# Designing an antibody against a Terrabacteria cytoplasmic protein

The binder covered a largely helical surface on a cytoplasmic protein from the Terrabacteria group, where exposed hydrophobic side chains lay among glutamates and beside a short loop. It was an antibody Fv, numbered here sequentially along each chain. Structures and outcomes alike were computed, with no experimental confirmation.

Target sequence: MLEFFKKVVGDKKEYKQQMARVKALPEDYQFVFEKIQRYMWNFAAGDGYDMLKIQYELIDLFEAGVVEGRQVLEITGEDVAAFCDELLLNAKTYTENWREKLNHDIIKKFGKGNDSK

Starting design: VH: EVQLQESGPSLVKPSQTLSLTCSVTGDFNFLSLWSWIRKFPGNKLEYMGYIVLDTVKSYHPSLKSRISITRDTSKNQYYLQLNSVTTEDTATYYCARSGTYYWGQGTSVTVSS VL: DIVLTQSPATLSVTPGDSVSLSCRASQSVSNYLHWYQQKSHESPRLLIKYASTLVSGIPSRFSGSGSGTDFTLSINSVETEDFGMYFCQQLQSSHYTFGGGTKLEIK

Structure prediction before any mutation:
Amino acid sequence: MLEFFKKVVGDKKEYKQQMARVKALPEDYQFVFEKIQRYMWNFAAGDGYDMLKIQYELIDLFEAGVVEGRQVLEITGEDVAAFCDELLLNAKTYTENWREKLNHDIIKKFGKGNDSK
Amino acid sequence: EVQLQESGPSLVKPSQTLSLTCSVTGDFNFLSLWSWIRKFPGNKLEYMGYIVLDTVKSYHPSLKSRISITRDTSKNQYYLQLNSVTTEDTATYYCARSGTYYWGQGTSVTVSS
Amino acid sequence: DIVLTQSPATLSVTPGDSVSLSCRASQSVSNYLHWYQQKSHESPRLLIKYASTLVSGIPSRFSGSGSGTDFTLSINSVETEDFGMYFCQQLQSSHYTFGGGTKLEIK
Repeated sequence: MLEFFKKVVGDKKEYKQQMARVKALPEDYQFVFEKIQRYMWNFAAGDGYDMLKIQYELIDLFEAGVVEGRQVLEITGEDVAAFCDELLLNAKTYTENWREKLNHDIIKKFGKGNDSK
Repeated sequence: EVQLQESGPSLVKPSQTLSLTCSVTGDFNFLSLWSWIRKFPGNKLEYMGYIVLDTVKSYHPSLKSRISITRDTSKNQYYLQLNSVTTEDTATYYCARSGTYYWGQGTSVTVSS
Repeated sequence: DIVLTQSPATLSVTPGDSVSLSCRASQSVSNYLHWYQQKSHESPRLLIKYASTLVSGIPSRFSGSGSGTDFTLSINSVETEDFGMYFCQQLQSSHYTFGGGTKLEIK
């Protein structure tokens, strides 16, 4: 799985920077982040999720929780799997707009002359 | 950049439900900690509670029986409901992103007969 | 609840003065204390987190000190844009509380 993400062009340096942010979190935040990350791998294939973007946003949320002096389960709730399921559901809705943009850009480039006649 | 704007009625009668909306514009990040805070006359601030996604909510104990914080991600909106209001709920209400880090403009609410 | 007492309630100064604003907690909050600025008709802005850490983008003339129960916000050489309300907030308890504020106004 990590080798798959290393094949994504242009993300290698950013991924290392983002994982350094995780290592700077309190130990309980790091533990929960790593469990969420492993859980999310179960859903990485076939659904069009931008899992790196979601993980980076999760780091932002955890850093906000740390600034607010909250324990990690005050951010995720005790049912962390339910939190992840909702996170993935929101991510799927979020990425559907990117699918539409991709198709629009393709039609614009390769189909742009068809309707003007 | 992200902007927060509170909206709702400026006048509510005692015993009614106060309903406020926080609208989020600009670059959207759906995964945030969203809070409601209010400022009473005399500049006293009170942290009311927060929501993360739909599943994680926490409320000030004095409000727990009558407060509800919810969201609608499709509209980029977060909501406050406060039931059974009294004149003591007269305040300026703020929504905030990332706990108390980024605040909206605030909306003034008067509870009066 | 943890009560935060800010003093003075109002502080009248001339631009260029250096000032200190006090926040005292009814019990120890360790370093879990934030400082906010609120100018007229604006939303609050976080200045100092965890008693002494300056937030990125805040001018270096602002600084915070203290721990436990006694905290100070200092402004070295007040500028005209600094007038407004200043609030402290404790985060030691999950029931966050705020101080009553100090109004910094032009003399």

Binder residues are marked VH or VL, and unmarked residues belong to the target. At the start, CDR-H1 and CDR-H2 lay against Leu61, Ile75, Phe83 and Leu87, with hydrogen bonds from CDR-H2 to Glu86. CDR-H3 and the VL loops met the stretch from Val66 to Arg70. Each step was made on, and compared with, the running best.

## 1. VH Asn29→Leu / VH Leu33→Phe

In CDR-H1, VH Asn29 only grazed Glu57 and Asp60, and VH Leu33 brushed Leu61, Arg70 and Ile75. The calculation strongly disfavored the pair. No reliable pose emerged. The phenyl ring may have been too bulky, though losing the polar asparagine could also have mattered.

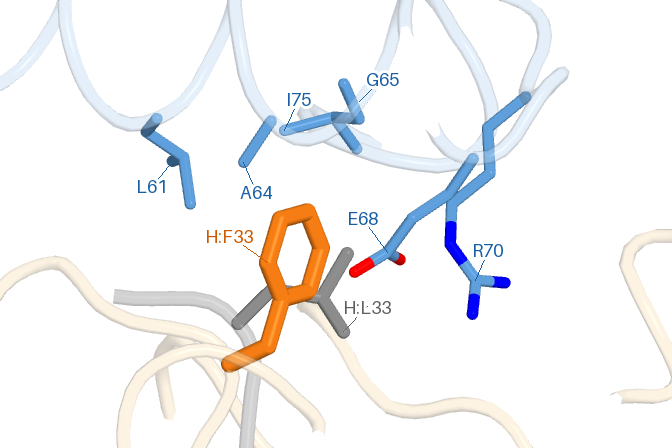
VH Leu33→Phe near Leu61, Arg70 and Ile75, with the old side chain in gray, the new one in orange and target residues in blue. Throughout, dashed lines are the polar contacts of just the one model drawn; the discussion ignores those that don't recur across predictions.

## 2. VH Leu31→Ile / VH Ser32→Thr / VH Leu53→Asp

VH Leu31 rested against Glu57, Leu58, Leu61 and Leu87, while VH Ser32 hardly reached Leu61. In CDR-H2, VH Leu53 lay on Phe83, Glu86 and Leu87. The predicted effect was sharply negative, and the complex could not be placed with confidence. Aspartate was a plausible culprit, since it brought negative charge to a greasy patch beside Glu86, but it was not tested alone.

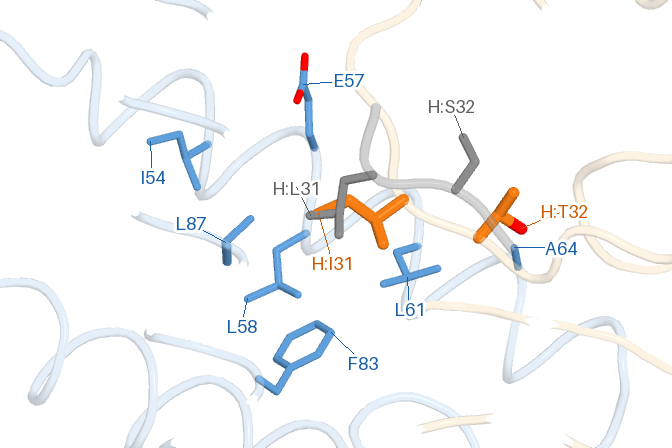
VH Leu31→Ile / VH Ser32→Thr, laid onto the earlier design's pose, near Glu57, Leu58, Leu61 and Leu87.

## 3. VH Phe30→Trp

VH Phe30, in CDR-H1, sat against Leu87 and Asn90. The modelled interaction stayed about as strong, and the mutation was not kept. Tryptophan covered the same two residues, while framework VH Thr73 lost its hydrogen bond to Asn90. The site apparently had room for a larger ring.

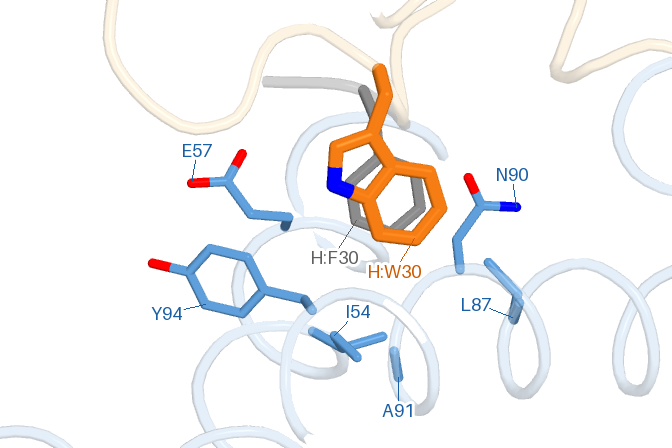
VH Phe30→Trp near Glu57, Leu87, Asn90 and Tyr94.

## 4. VH Asn29→Leu / VH Leu33→Phe / VL His95→Asn

The mutations of step 1, at two lightly engaged positions, returned with a change in CDR-L3, where VL His95 had no stable contact with the target. This variant scored far below the running best. Its pose was again uncertain, suggesting that the shared VH pair was the problem.

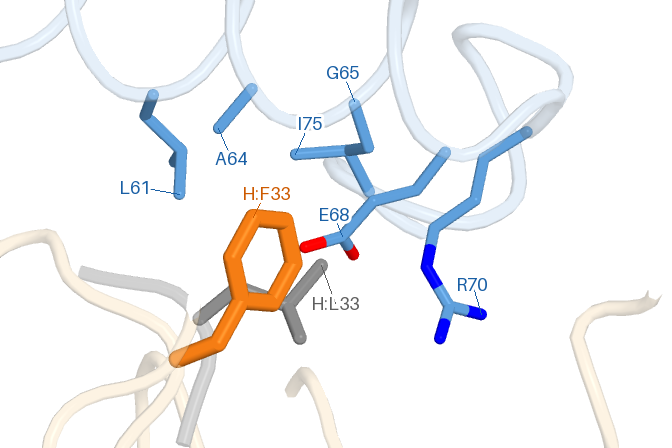
VH Leu33→Phe among Leu61, Ala64, Arg70 and Ile75.

## 5. VH Leu33→Ile

Here VH Leu33, in marginal contact with Leu61, Arg70 and Ile75, was changed alone. The calculation favored the mutation, and it entered the running best. Isoleucine nestled against Leu61, Ala64 and Ile75. In CDR-H3, the backbone of VH Gly99 gained a hydrogen bond to Glu68 as VH Thr100 lost its two. Since leucine and isoleucine are the same size, shape was the likely reason: branching nearer the backbone seemed to fit this hydrophobic hollow.

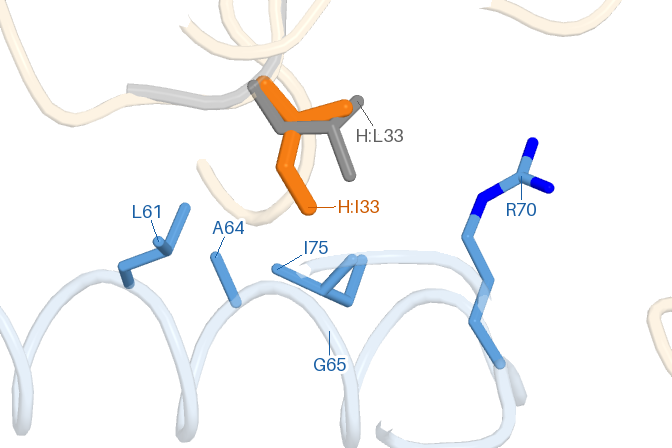
VH Leu33→Ile beside Leu61, Ala64 and Ile75.

## 6. VH Asp54→Glu / VL Leu91→Ser

VH Asp54, in CDR-H2, made a backbone hydrogen bond to Glu86 while holding its own negative charge close by. VL Leu91, in CDR-L3, leaned on Glu68. The modelled interaction got weaker. Both new residues kept those contacts, but VL His34 lost its bond to the Val67 backbone, and VL Tyr96 traded the backbone of Glu68 for its side chain. Glutamate left the charge conflict unresolved, and the small serine may have loosened the VL contacts.

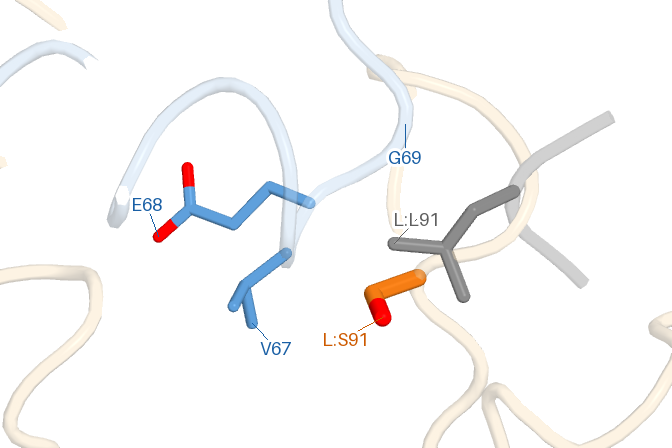
VL Leu91→Ser near Val67, Glu68 and Gly69.

## 7. VH Phe28→Ser / VH Phe30→Trp / VH Asp54→Ser

In CDR-H1, VH Phe28 touched Tyr94, and VH Phe30 now touched Leu87, Asn90 and Tyr94. VH Asp54 still faced Glu86. The predicted effect was positive, and all three were carried forward.

VH Ser28 made no lasting contact, while VH Trp30 lay on Leu87 and Asn90 and hydrogen-bonded to Glu57. VH Ser54 kept the backbone bond to Glu86 and added another hydrogen bond. Replacing a repelling carboxylate with a hydroxyl was a likely benefit, especially as tryptophan alone had been neutral, but the contributions could not be separated.

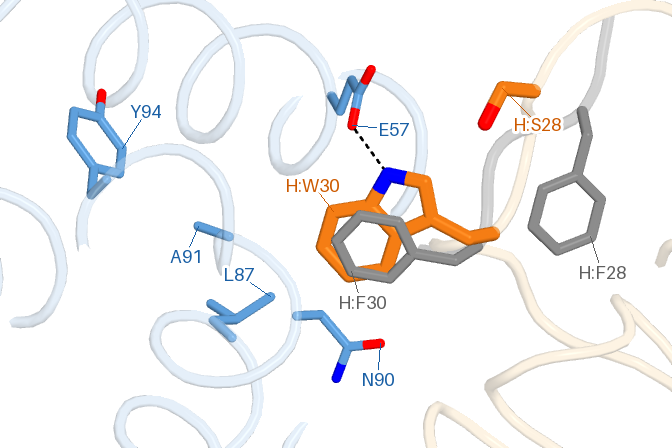
VH Phe28→Ser / VH Phe30→Trp near Glu57, Leu87, Asn90 and Tyr94.

## 8. VH Leu31→Ser / VH Ser32→Met / VH Val52→Ile

All three positions faced Leu61: VH Leu31 as part of a broad contact with Glu57, Leu58 and Leu87, VH Ser32 faintly, and VH Val52 from CDR-H2. The combination was expected to hurt badly. It yielded no trustworthy pose. Serine probably gave up hydrophobic cover, and the two enlarged side chains may have crowded Leu61.

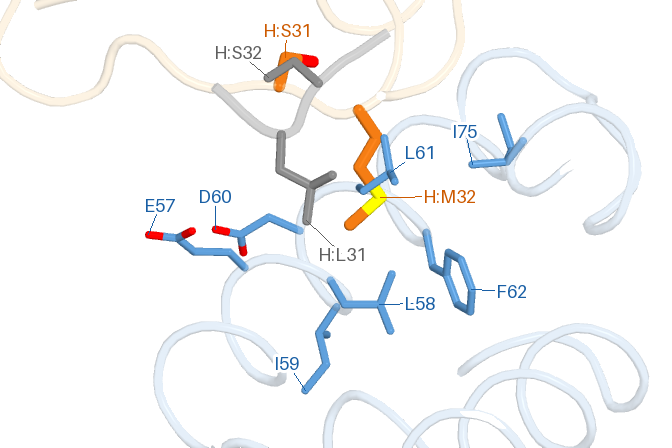
VH Leu31→Ser / VH Ser32→Met, laid onto the earlier design's pose, near Glu57, Leu58 and Leu61.

## 9. VL Val55→Glu

VL Val55, in CDR-L2, had no consistent contact with the target. The variant scored above the running best and replaced it. Glutamate did not reach the target either, though the VH Thr100 backbone regained a bond to Glu68 and VH Val56 lost touch with Ile75. The contacts did not explain the gain, which may have been indirect.

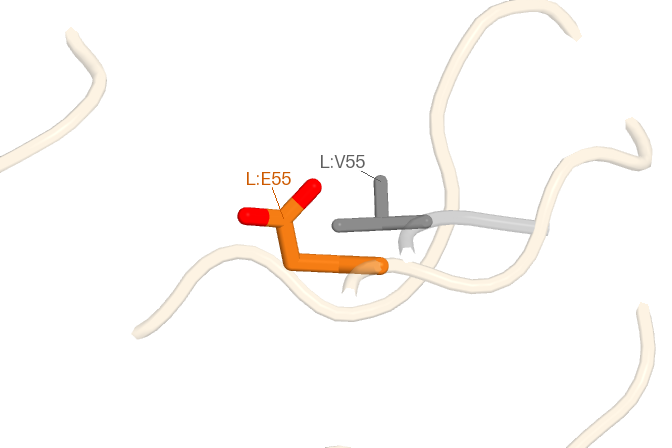
VL Val55→Glu, with no target residue close enough to be drawn.

## 10. VH Tyr50→Arg / VH Val52→Phe

In CDR-H2, VH Tyr50 lay against Arg70 and hydrogen-bonded to the Glu74 backbone, while VH Val52 touched Leu61. The modelled interaction got much weaker, with no dependable pose. Arginine could have been repelled by Arg70, and phenylalanine could have overfilled the space by Leu61.

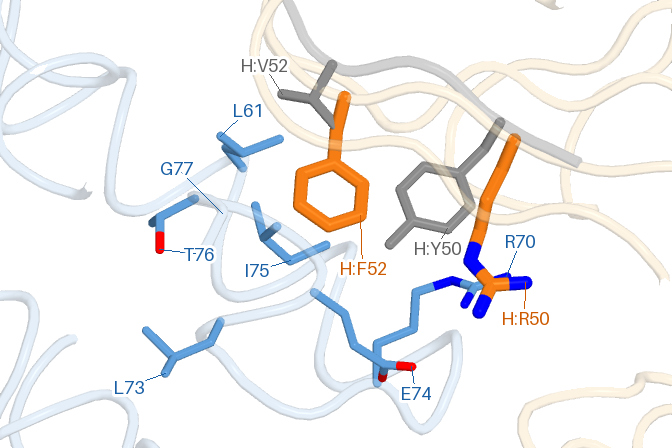
VH Tyr50→Arg / VH Val52→Phe, laid onto the earlier design's pose, near Leu61, Arg70 and Glu74.

## 11. VH Leu53→Trp

At this stage VH Leu53 rested on Phe83 and Glu86. Tryptophan was heavily disfavored by the calculation, even though it retained both contacts and extended to Leu87 and Asn90. The contacts alone gave no explanation. Perhaps the site needed a moderately sized hydrophobic group, and the indole strained the fit.

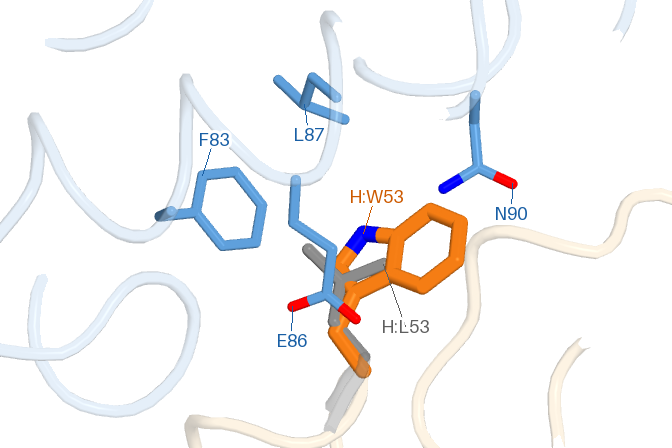
VH Leu53→Trp against Phe83, Glu86, Leu87 and Asn90.

## 12. VH Leu53→Pro / VH Ser98→Tyr

VH Leu53, on Phe83 and Glu86, was changed together with VH Ser98, a CDR-H3 residue that skimmed Ala64 and Glu68. The pair scored far below the running best. No pose was predicted with confidence. Proline may have distorted CDR-H2 and shortened its reach toward Phe83, although the tyrosine could have shared the blame.

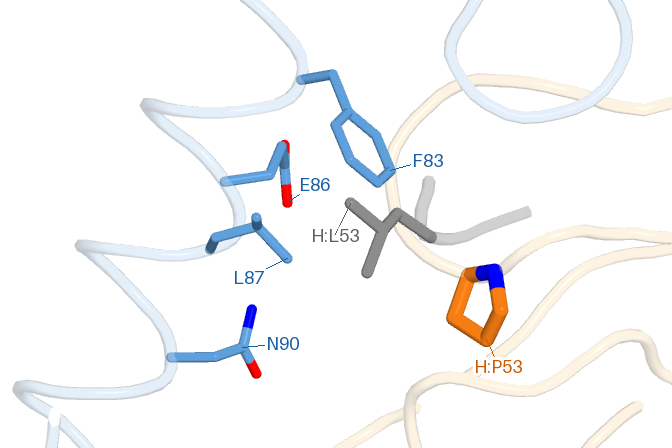
VH Leu53→Pro near Phe83, Glu86 and Leu87.

## 13. VH Trp30→Phe / VH Ile33→Leu / VH Ser54→Asp

These mutations restored three starting residues. VH Trp30 had been touching Leu87, Asn90 and Tyr94, VH Ile33 had sat on Leu61, Ala64 and Ile75, and VH Ser54 had hydrogen-bonded to Glu86. The predicted effect was negative.

Phenylalanine missed Tyr94, leucine made only glancing contacts, and aspartate put like charge back beside Glu86. New contacts from VH Asn29 to Glu57 and VH Val56 to Ile75 evidently did not compensate. The result agreed with steps 5 and 7 without isolating any position.

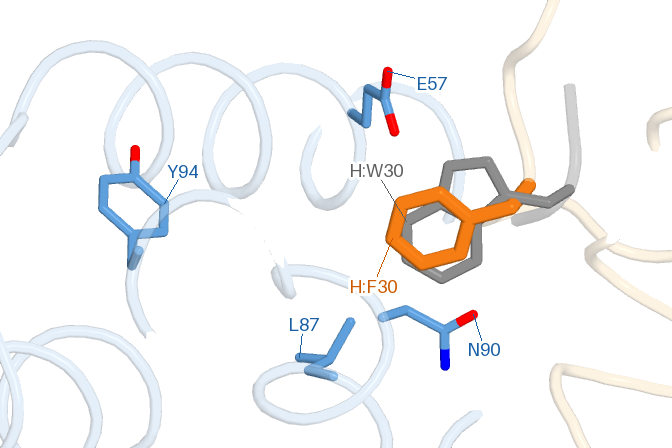
VH Trp30→Phe near Leu87, Asn90 and Tyr94.

## 14. VH Val56→Thr

VH Val56, in CDR-H2, lay along Thr76 and Gly77. The calculation showed no clear preference, so valine stayed. Threonine touched Ile75 and Thr76 and hydrogen-bonded to their backbones and that of Gly77. Elsewhere, VH Trp30 reached Ile54 and VH Thr55 reached Ala82. The new bonds may merely have repaid the cost of removing water from these polar groups.

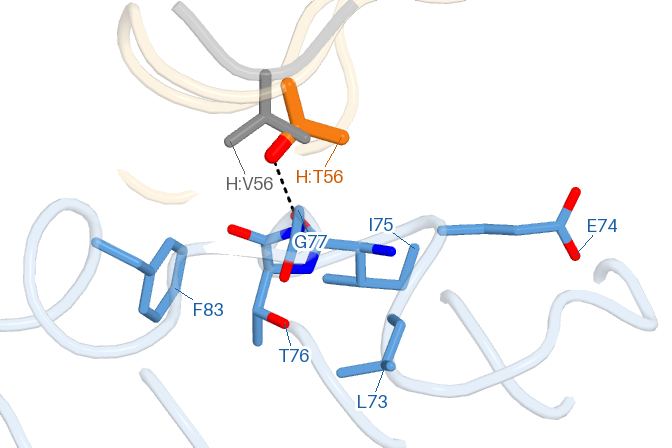
VH Val56→Thr alongside Ile75, Thr76 and Gly77.

## 15. VH Tyr50→Leu / VH Ser98→Arg

VH Tyr50 contacted Arg70 and the Glu74 backbone, whereas VH Ser98 scarcely met Ala64 and Glu68. The variant scored about level with the running best and was set aside.

Leucine stayed on Arg70 without the Glu74 bond, and arginine lay on Ala64 and formed a salt bridge with Asp60. Arg70 exchanged a hydrogen bond with VH Tyr47 for one with the VL Ser94 backbone, and VH Val56 left Gly77. Gains and losses may have cancelled.

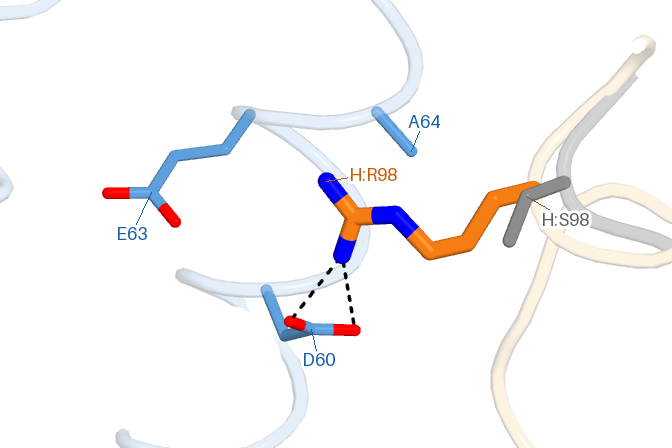
VH Ser98→Arg near Asp60, Glu63 and Ala64.

## 16. VH Tyr101→Leu / VL Tyr32→Lys

VH Tyr101, in CDR-H3, now only brushed Glu68, and VL Tyr32, in CDR-L1, had no regular partner on the target. The pair was expected to help, and both joined the running best. Leucine settled against Val67, lysine made no steady contact, and VH Val56 recovered Ile75. The aliphatic match with Val67 was a plausible cause, but lysine's charge could also have suited this acidic surface from a distance.

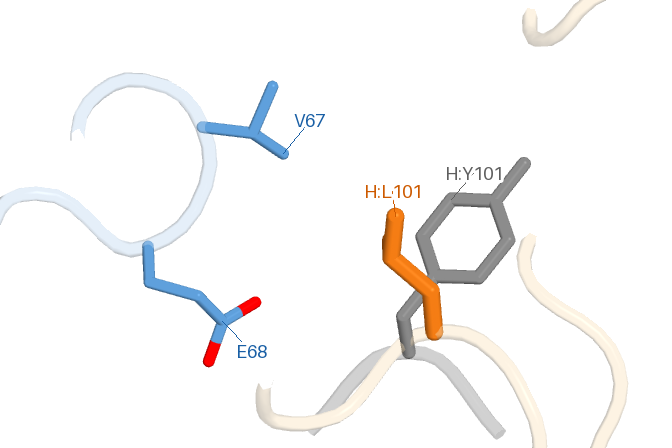
VH Tyr101→Leu beside Val67 and Glu68.

## 17. VL Tyr96→Arg

VL Tyr96, in CDR-L3, lay against Glu68 and Arg70, hydrogen-bonding to the backbone of the first and the side chain of the second. With arginine, the modelled interaction got weaker, so tyrosine remained. The Glu68 backbone bond survived and VH Ile33 picked up Leu61, but the bond to Arg70 gave way to two neighboring positive charges. Their repulsion was the likely cost.

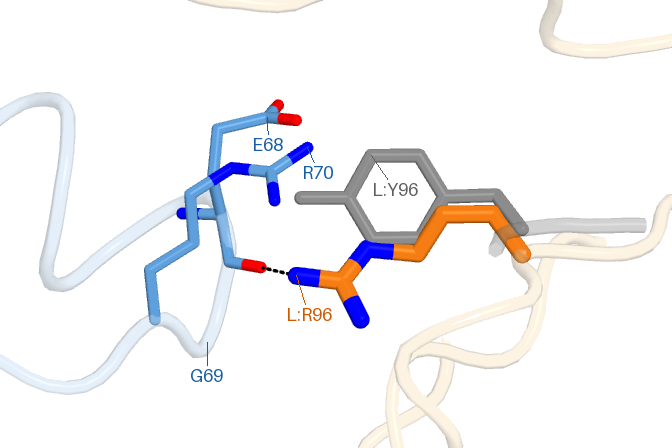
VL Tyr96→Arg near Glu68, Gly69 and Arg70.

## What the target wants from a binder

The best design came from step 16. It scored far above the start and had a confidently predicted interface. It carried VH Phe28→Ser / VH Phe30→Trp / VH Leu33→Ile / VH Asp54→Ser / VH Tyr101→Leu / VL Tyr32→Lys / VL Val55→Glu.

Final design: VH: EVQLQESGPSLVKPSQTLSLTCSVTGDSNWLSIWSWIRKFPGNKLEYMGYIVLSTVKSYHPSLKSRISITRDTSKNQYYLQLNSVTTEDTATYYCARSGTLYWGQGTSVTVSS VL: DIVLTQSPATLSVTPGDSVSLSCRASQSVSNKLHWYQQKSHESPRLLIKYASTLESGIPSRFSGSGSGTDFTLSINSVETEDFGMYFCQQLQSSHYTFGGGTKLEIK

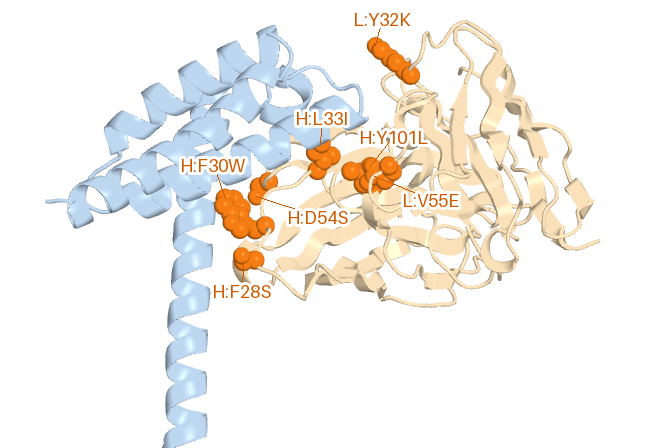
The final complex, with the target in pale blue, the binder in pale orange and side chains that differ from the start as orange spheres.

The predictions favored medium-sized aliphatic side chains over the hydrophobic patch: VH Leu31 and VH Val52 on Leu61, VH Ile33 on Ala64 and Ile75, and VH Leu53 on Phe83 and Leu87. Either large aromatic tried at VH 30 fitted beside Leu87 and Asn90.

Around the glutamates, the favored designs offered neutral hydrogen-bonding groups, with VH Ser54 and VH Thr55 at Glu86 and VH Thr100 at Glu68. Val67 was covered by VH Leu101 and VL Tyr50, while VH Tyr50 and VL Tyr96 flanked Arg70. VL Glu55 was favored without touching the target.

The predictions argued against positive charge beside Arg70 and tryptophan at VH 53. Less certainly, because these mutations came in groups, they disfavored acids beside Glu86, phenylalanine at VH 33 or VH 52, and replacing VH Leu31. Extra contacts alone did not ensure a predicted gain, and matching the shape and charge of each site appeared to matter more.